The starting design is a 64-residue minibinder that lays two helices against a winged helix-turn-helix transcriptional regulator from a Chloroflexota bacterium.

Target sequence: MKQPGREISLLFDLFVLNQRVRRLMAAALADVGLRADEYAVYSLLLEQAPLTASEMARRMGMPLTTVLDYLRVMDDRRHLRRERHPRDGRAQQLSLTMAGLTEQRRTNRAWEVMRVNLERSLPIPVKDVRRALQALDDAVVEALAKIEAEATGAG

Starting binder: NEEKIKILKKELDELEKMFEEYLDELEDVEDSGDNDEEKEEIEKKLEKVTMEILKVRQELREAQ

Computed backbone of the complex, before any changes:
Amino acid sequence: MKQPGREISLLFDLFVLNQRVRRLMAAALADVGLRADEYAVYSLLLEQAPLTASEMARRMGMPLTTVLDYLRVMDDRRHLRRERHPRDGRAQQLSLTMAGLTEQRRTNRAWEVMRVNLERSLPIPVKDVRRALQALDDAVVEALAKIEAEATGAG
Amino acid sequence: NEEKIKILKKELDELEKMFEEYLDELEDVEDSGDNDEEKEEIEKKLEKVTMEILKVRQELREAQ
């Protein structure tokens, strides 16, 4: 179906979609202990621990300070295990405690219900949607690089 | 090497199923209330499975 009144911008469509997706995720996770952003951090640790905070920042595409804020909350919840890094005594290797894994698993149950239901509602194959999203992501990355190069005065 | 990865993935799947089953059991006990000894036993099982999951995930990453 087409929306004839929405020819002004693909970016406006993305803005609206993003707001709706955020609302969907919040609704799906309303009764569990992690927000979607926290679930992503916990899931990274479940799948790829042990990790240092710097490795987490790189893999998540986040500033280190943002990662440290998540880790502080996880410490307060007793969801984080810290061990000395075997090759760099200043670094700590991070993983989930049993309590952290429990919370990740409870959240995963709600997340998977939402994901399955959403993907079943698609009128085209998931792979085609992923391909379109990847193409858009590539274009956004290129556009950002151009803007950032102009802001530094290189051109 | 590929055979080792398949074995580790199967082991991981079984451990994650065990965790889910123990977690379901824990939630049932918590809903019933008044069962601290049973809760503690299940939590010990969850802790052991958690440590095994972390170990197997590390081995899987190293085998790649």
């Amino acid at each position: 179906m087409k929306q004839p009144g929405r020819e002004i911008s693909l970016l406006f469509d993305l803005f609206v979609l993003n707001q709706r997706v955020r609302r969907l995720m919040a609704a799906a996770l309303a009764d569990v202990g992690l927000r979607a952003d926290e679930y992503a951090v916990y899931s990274l640790l479940l799948e790829q621990a042990p990790l240092t905070a710097s490795e987490m920042a790189r893999r998540m595409g986040m500033p280190l300070t943002t990662v440290l804020d998540y880790l502080r909350v996880m410490d307060d919840r007793r969801h984080l295990r810290r061990e000395r890094h075997p090759r760099d005594g200043r670094a700590q290797q991070l993983s989930l405690t049993m309590a952290g894994l429990t919370e990740q698993r409870r959240t995963n149950r709600a997340w998977e219900v939402m994901r399955v239901n959403l993907e079943r509602s698609l009128p085209i194959p998931v792979k085609d949607v992923r391909r379109a999203l990847q193409a858009l992501d590539d274009a956004v990355v290129e556009a950002l690089a151009k803007i950032e190069a102009e802001a530094t005065g290189a051109g | 090497n590929e055979e080792k990865i398949k074995i580790l993935k199967k082991e991981l799947d079984e451990l994650e199923k065990m965790f889910e089953e123990y977690l379901d059991e824990l939630e049932d006990v918590e809903d019933s209330g008044d069962n601290d000894e049973e809760k503690e036993e299940i939590e010990k099982k969850l802790e052991k499975v958690t440590m095994e999951i972390l170990k197997v995930r590390q081995e899987l990453r190293e085998a790649q």

The binder's first helix rests Phe19 and Leu23 on a target helix, while its acidic residues pair with the target's Arg105, Arg106 and Arg109. The second helix crosses the target's Met98 and Arg81 and reaches the loop around Ala49 and Pro50. All structures and outcomes here are computed predictions, not measurements.

## Positions 19 and 23

Changing the binder's Phe19 to Tyr and Leu23 to Phe is predicted to weaken binding greatly. The original residues cover the target helix from Leu101 to Arg109. Enlarging both may crowd that surface, but the variant has no reliable placement to inspect.

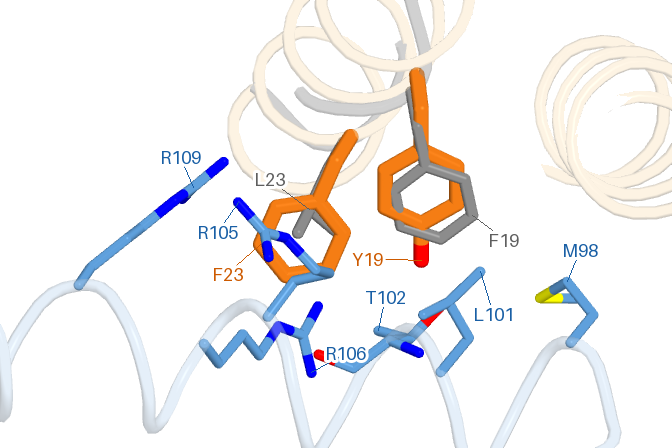
Phe19 to Tyr and Leu23 to Phe, overlaid on the earlier pose near target Leu101 and Arg105, with old side chains gray, new ones orange and target residues blue. Throughout, dashed lines are the polar contacts of just the one model drawn; the description keeps to bonds found in a majority of the models.

## Positions 47, 57 and 61

With binder Glu47 to Met, Arg57 to Asn and Arg61 to His, predicted affinity decreases sharply. These changes replace a salt-bridge partner of target Arg81 and the hydrogen-bond donors to the target backbone at Leu46 and Ala49. No dependable pose emerges, and the causes cannot be separated.

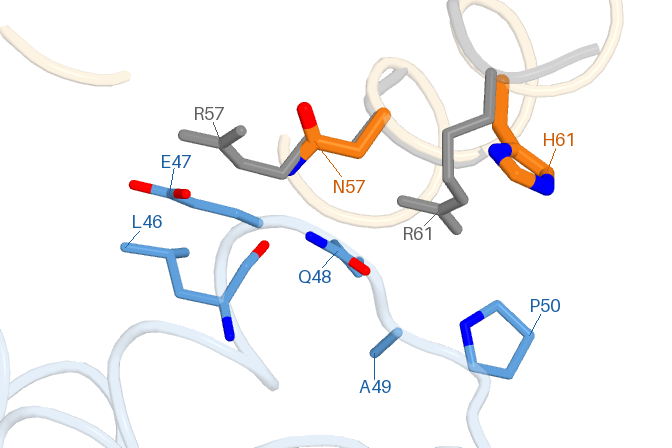
Arg57 to Asn and Arg61 to His, overlaid on the earlier pose beside target Leu46 to Pro50.

## Positions 23, 50 and 57

Binder Leu23 to Phe, Thr50 to Tyr and Arg57 to Asn make the modelled interaction much stronger. The binder shifts, and Phe23 moves onto target Leu101, Thr102 and Arg105, where Phe19 used to sit. Tyr50 keeps threonine's contact with target Leu101 and hydrogen-bonds to the Leu96 backbone, while Asn57 bonds to the backbone of target Ala49.

Tyrosine plausibly suits this spot because its ring covers nonpolar surface while its hydroxyl reaches exposed backbone, though the credit belongs to the set. All three changes carry forward in the new incumbent, the best design so far.

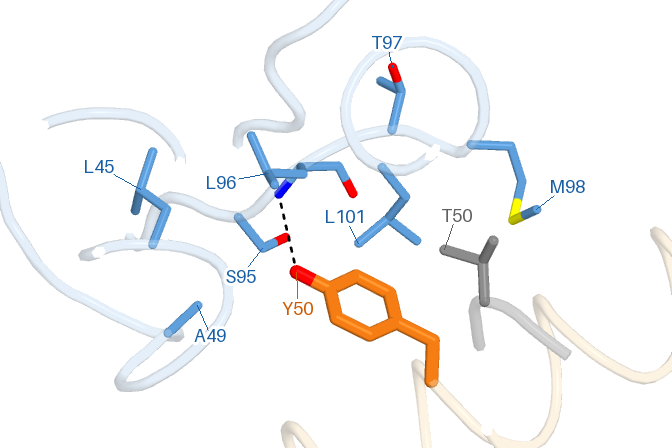
Thr50 to Tyr among target Ser95, Leu96 and Leu101.

## Positions 57 and 58

Changing binder Asn57 to Met and Gln58 to Leu is expected to hurt badly. The incumbent's amides hydrogen-bond to the target's Ala49 backbone and Gln93. Nonpolar side chains cannot replace those bonds, which may be why the model finds no convincing arrangement.

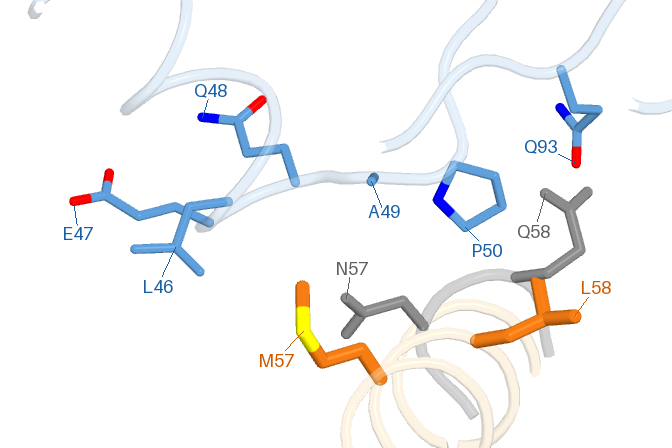
Asn57 to Met and Gln58 to Leu near target Ala49, Pro50 and Gln93.

## Positions 23, 50 and 51

The variant with binder Phe23 to Glu, Tyr50 to Met and Met51 to Glu has far lower predicted affinity. Its placement is uncertain. Met51 only grazed the target, so the likelier cause is removing both rings from target Leu101, along with the tyrosine's hydrogen bond.

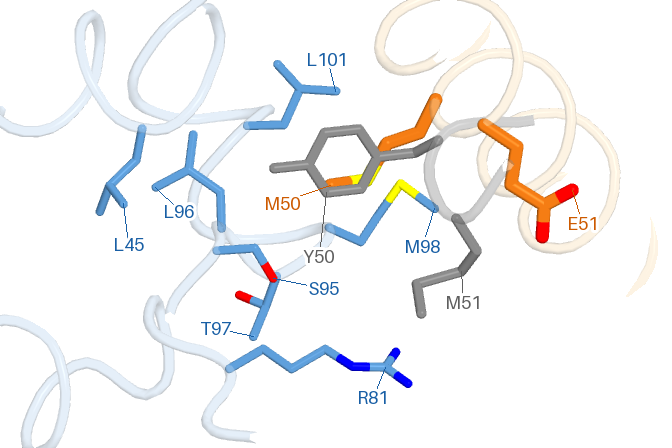
Tyr50 to Met and Met51 to Glu near target Arg81, Leu96 and Leu101.

## Positions 51 and 54

For binder Met51 to Tyr with Leu54 to Ser, the modelled interaction gets much weaker. Tyr51 lies against target Arg81 and bonds to the Leu96 backbone, but Ser54 scarcely reaches Ala49, Pro50 and Ser95, which leucine covered. Binder Phe19 and Phe23 also leave target Leu101, so the local gain may come at the first helix's expense.

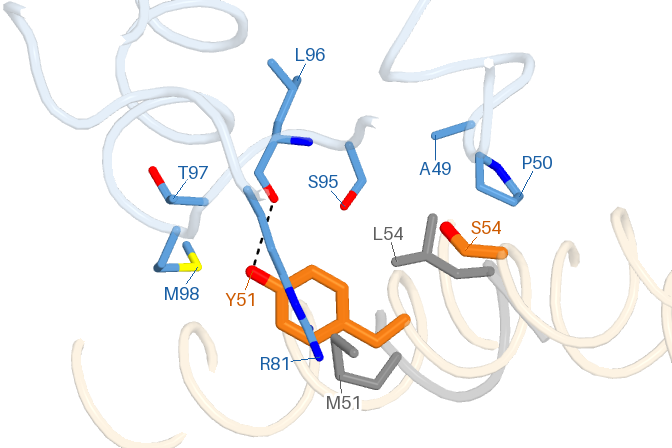
Met51 to Tyr and Leu54 to Ser near target Pro50, Arg81 and Leu96.

## Positions 43 and 54

Binder Glu43 to Leu and Leu54 to Ala are predicted to weaken binding severely. Glu43 only brushed target Met98, whereas Leu54 sat against Ala49, Pro50 and Ser95. Lost packing is one possibility, but without a trustworthy pose neither change can be singled out.

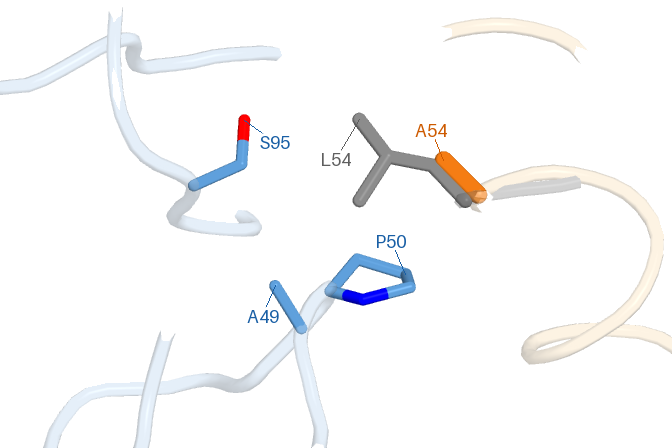
Leu54 to Ala, overlaid on the earlier pose beside target Ala49, Pro50 and Ser95.

## Positions 19 and 47

Predicted affinity increases with binder Phe19 to Tyr and Glu47 to Met. Tyr19 keeps the ring's contacts with target Leu46 and Leu101. Met47 gives up the salt bridge to target Arg81 but stays on Met98, which binder Phe23 and Glu43 now pack against too. A more nonpolar enclosure of that methionine may outweigh the lost charge pair.

Both changes join the incumbent. Each appeared earlier in a variant that fared poorly, so their value seems to depend on the surrounding residues.

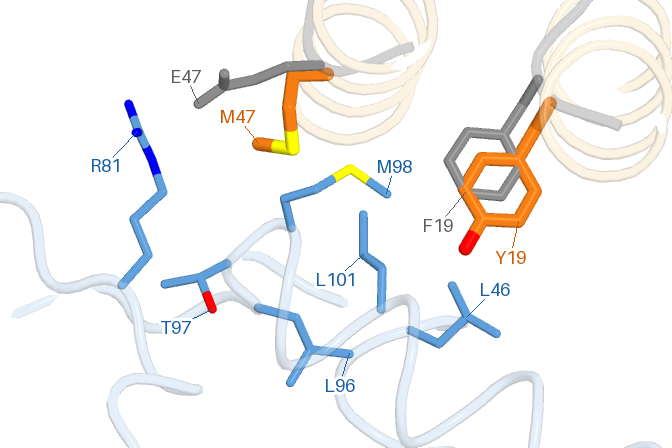
Phe19 to Tyr and Glu47 to Met near target Leu46, Met98 and Leu101.

## Positions 19 and 23 again

Taking binder Tyr19 to Trp and Phe23 to Arg makes the modelled interaction far weaker. No well-defined complex results. The old rings shared the largely nonpolar patch around target Leu101; tryptophan may be too bulky there, and arginine would bring positive charge close to target Arg105.

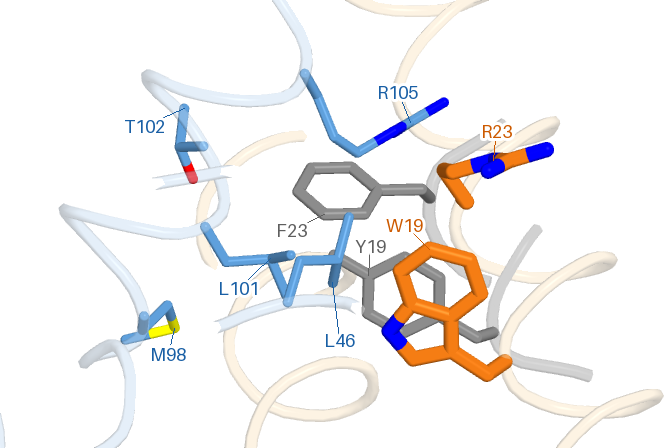
Tyr19 to Trp and Phe23 to Arg near target Leu46, Leu101 and Arg105.

## Position 16

Binder Glu16 to Lys is predicted to strengthen binding. The glutamate had no lasting contact with the target, whereas lysine forms a salt bridge with target Glu47. This lone change probably works by offering an opposite charge to an acidic group at the interface's edge. Lys16 carries forward.

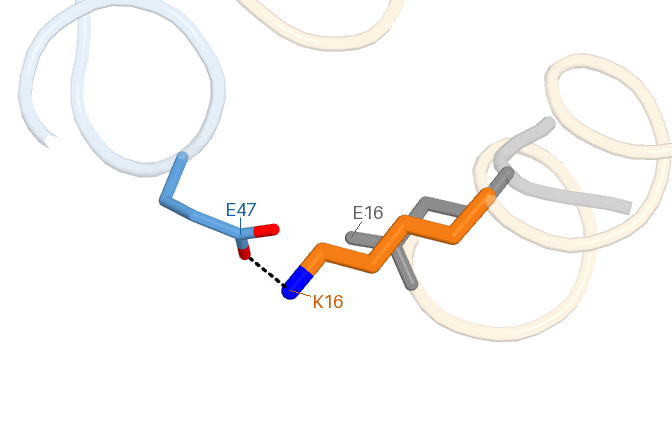
Glu16 to Lys beside target Glu47.

## Position 27

Binder Glu27 to Arg is expected to hurt. The glutamate paired with both Arg105 and Arg109 of the target; arginine merely leans on Arg109, and binder Asp24 loses its own bridge to that residue. This basic patch appears to need an acidic partner.

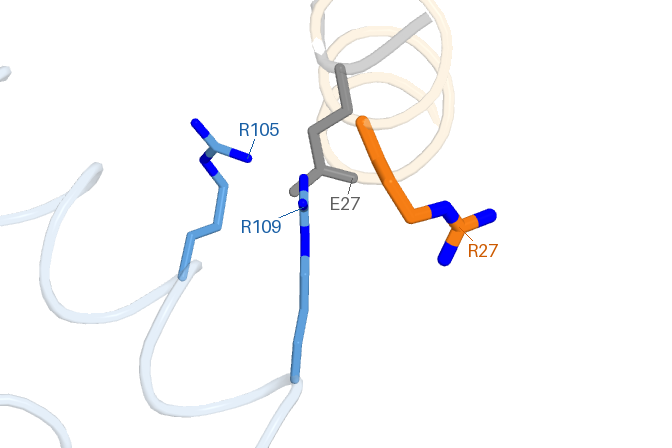
Glu27 to Arg facing target Arg105 and Arg109.

## Positions 46, 51 and 61

Binder Leu46 to Val, Met51 to Glu and Arg61 to Ser leave predicted affinity about level. Valine still touches target Met98, and Glu51 turns a packing contact with Arg81 into a salt bridge. Serine loses the bonds to the target backbone at Gln48 and Pro50, but also removes a positive charge near Arg59. Gains and losses may cancel, and the incumbent stays.

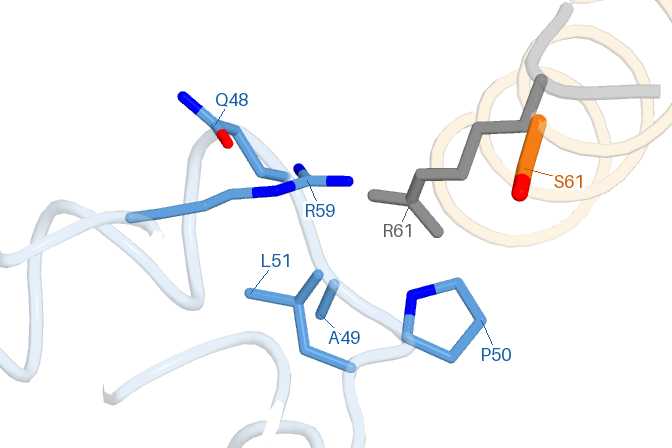
Arg61 to Ser near target Gln48, Pro50 and Arg59.

## Position 46

With binder Leu46 to Met, the modelled interaction gets weaker. Leucine sat on target Met98, while methionine only skims Arg105, and binder Phe23 slips off Met98 and Leu101. A compact, branched side chain may hold this cluster together better than a long, flexible one.

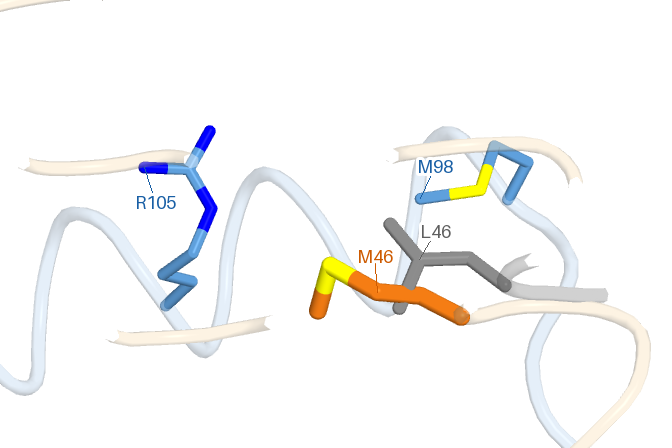
Leu46 to Met near target Met98 and Arg105.

## Position 23

Returning binder Phe23 to Leu decreases predicted affinity. The ring spanned target Met98, Leu101, Thr102 and Arg105, and leucine retains only Arg105. Binder Tyr19 also leaves target Leu101, and the salt bridges rearrange. This isolates the phenylalanine's contribution, which probably comes from its broad nonpolar face.

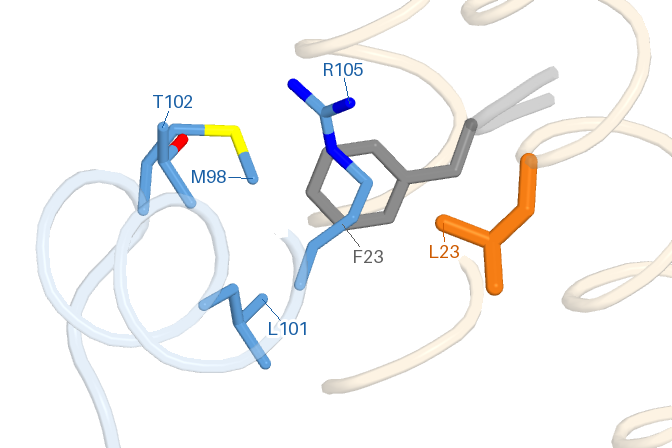
Phe23 to Leu against target Met98, Leu101, Thr102 and Arg105.

## Positions 16, 51 and 57

Together, binder Lys16 to Arg, Met51 to Arg and Asn57 to Leu are predicted to weaken binding. Arg16 preserves the bridge to target Glu47 and adds a backbone bond. However, Arg51 puts like charge beside target Arg81, and Leu57 trades bonds to the target's Glu47 and Ala49 backbone for contact with Gln48. Either could explain the decline.

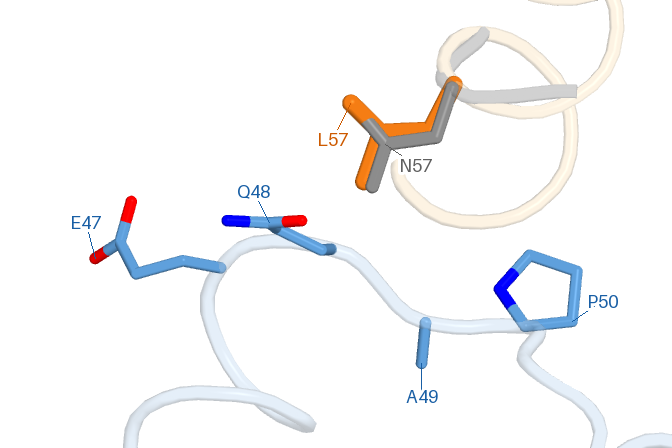
Asn57 to Leu beside target Glu47, Gln48 and Ala49.

## Positions 46 and 54

Changing binder Leu46 to Val and Leu54 to Gly makes little difference to predicted affinity, so the incumbent stands. Valine keeps hold of target Met98. Glycine gives up most of leucine's packing, while binder Gln58 settles on target Pro50. The contacts do not explain why glycine is tolerated, but the earlier serine and alanine outcomes cannot simply be blamed on a smaller side chain.

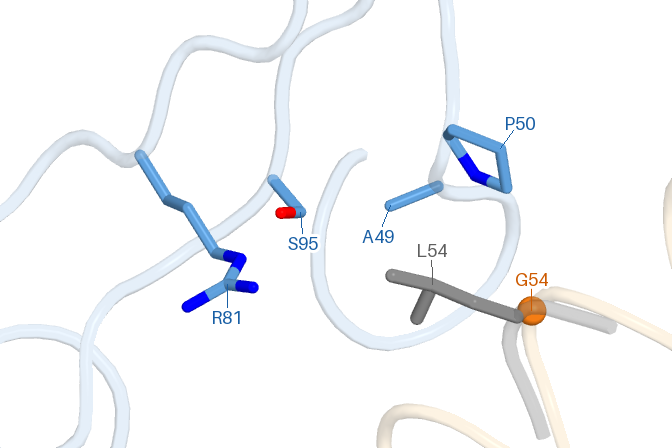
Leu54 to Gly near target Ala49, Pro50 and Ser95.

## Positions 23 and 54

Binder Phe23 to Tyr with Leu54 to Arg is expected to hurt substantially. Arg54 keeps leucine's packing and adds a salt bridge to target Glu83 and a hydrogen bond to Ser95. Tyr23, however, bonds to target Asn108 and abandons Met98, Leu101 and Thr102, while binder Tyr19 also leaves Leu101. The new polar contacts apparently cannot make up for uncovering that patch.

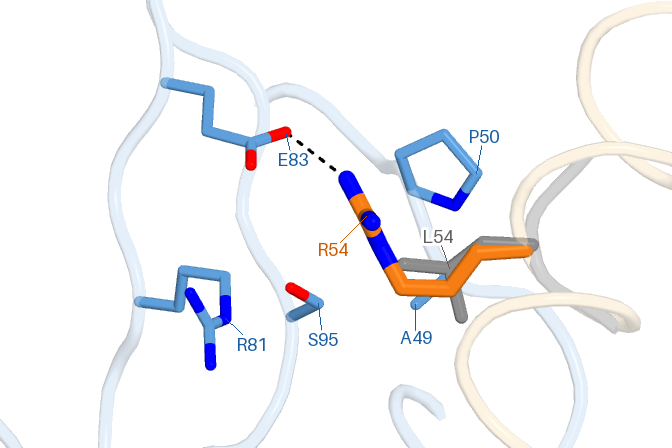
Leu54 to Arg near target Pro50, Glu83 and Ser95.

## What this target wants

The best design is the incumbent carrying Lys16, Tyr19, Phe23, Met47, Tyr50 and Asn57. Its interface is modelled with confidence, and its predicted binding is much stronger than the start's.

Final binder: NEEKIKILKKELDELKKMYEEYFDELEDVEDSGDNDEEKEEIEKKLMKVYMEILKVNQELREAQ

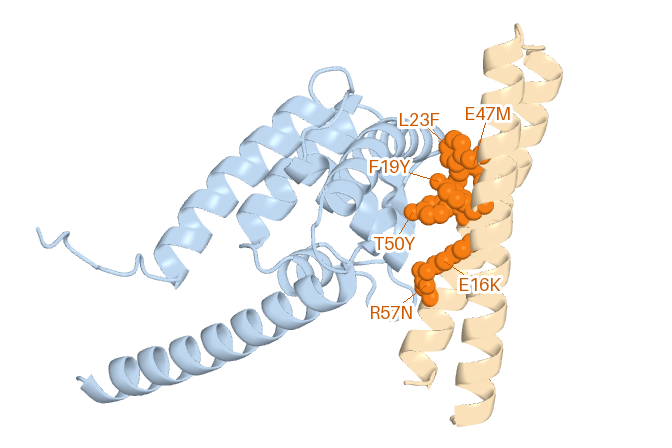
The final complex, with the target pale blue, the binder pale orange and side chains that differ from the start as orange spheres.

The predictions favor a nonpolar core over the target's Met98 and Leu101. On the binder, that means phenylalanine at 23, a branched aliphatic residue at 46, and, on evidence from combined changes, tyrosines at 19 and 50 and methionine at 47.

Around the core, they favor matched charges: binder Lys16 for target Glu47, and acids at binder positions 20, 24 and 27 for target Arg105 and Arg109. Hydrogen-bonding side chains at binder 57 and 58 appear to suit the target's exposed loop backbone and Gln93. The needs of binder positions 51, 54 and 61 are less settled.

The predictions argue against shrinking Phe23 or making it polar, placing positive charge opposite the target's arginines, and gaining peripheral contacts at the cost of pulling the first helix off target Leu101.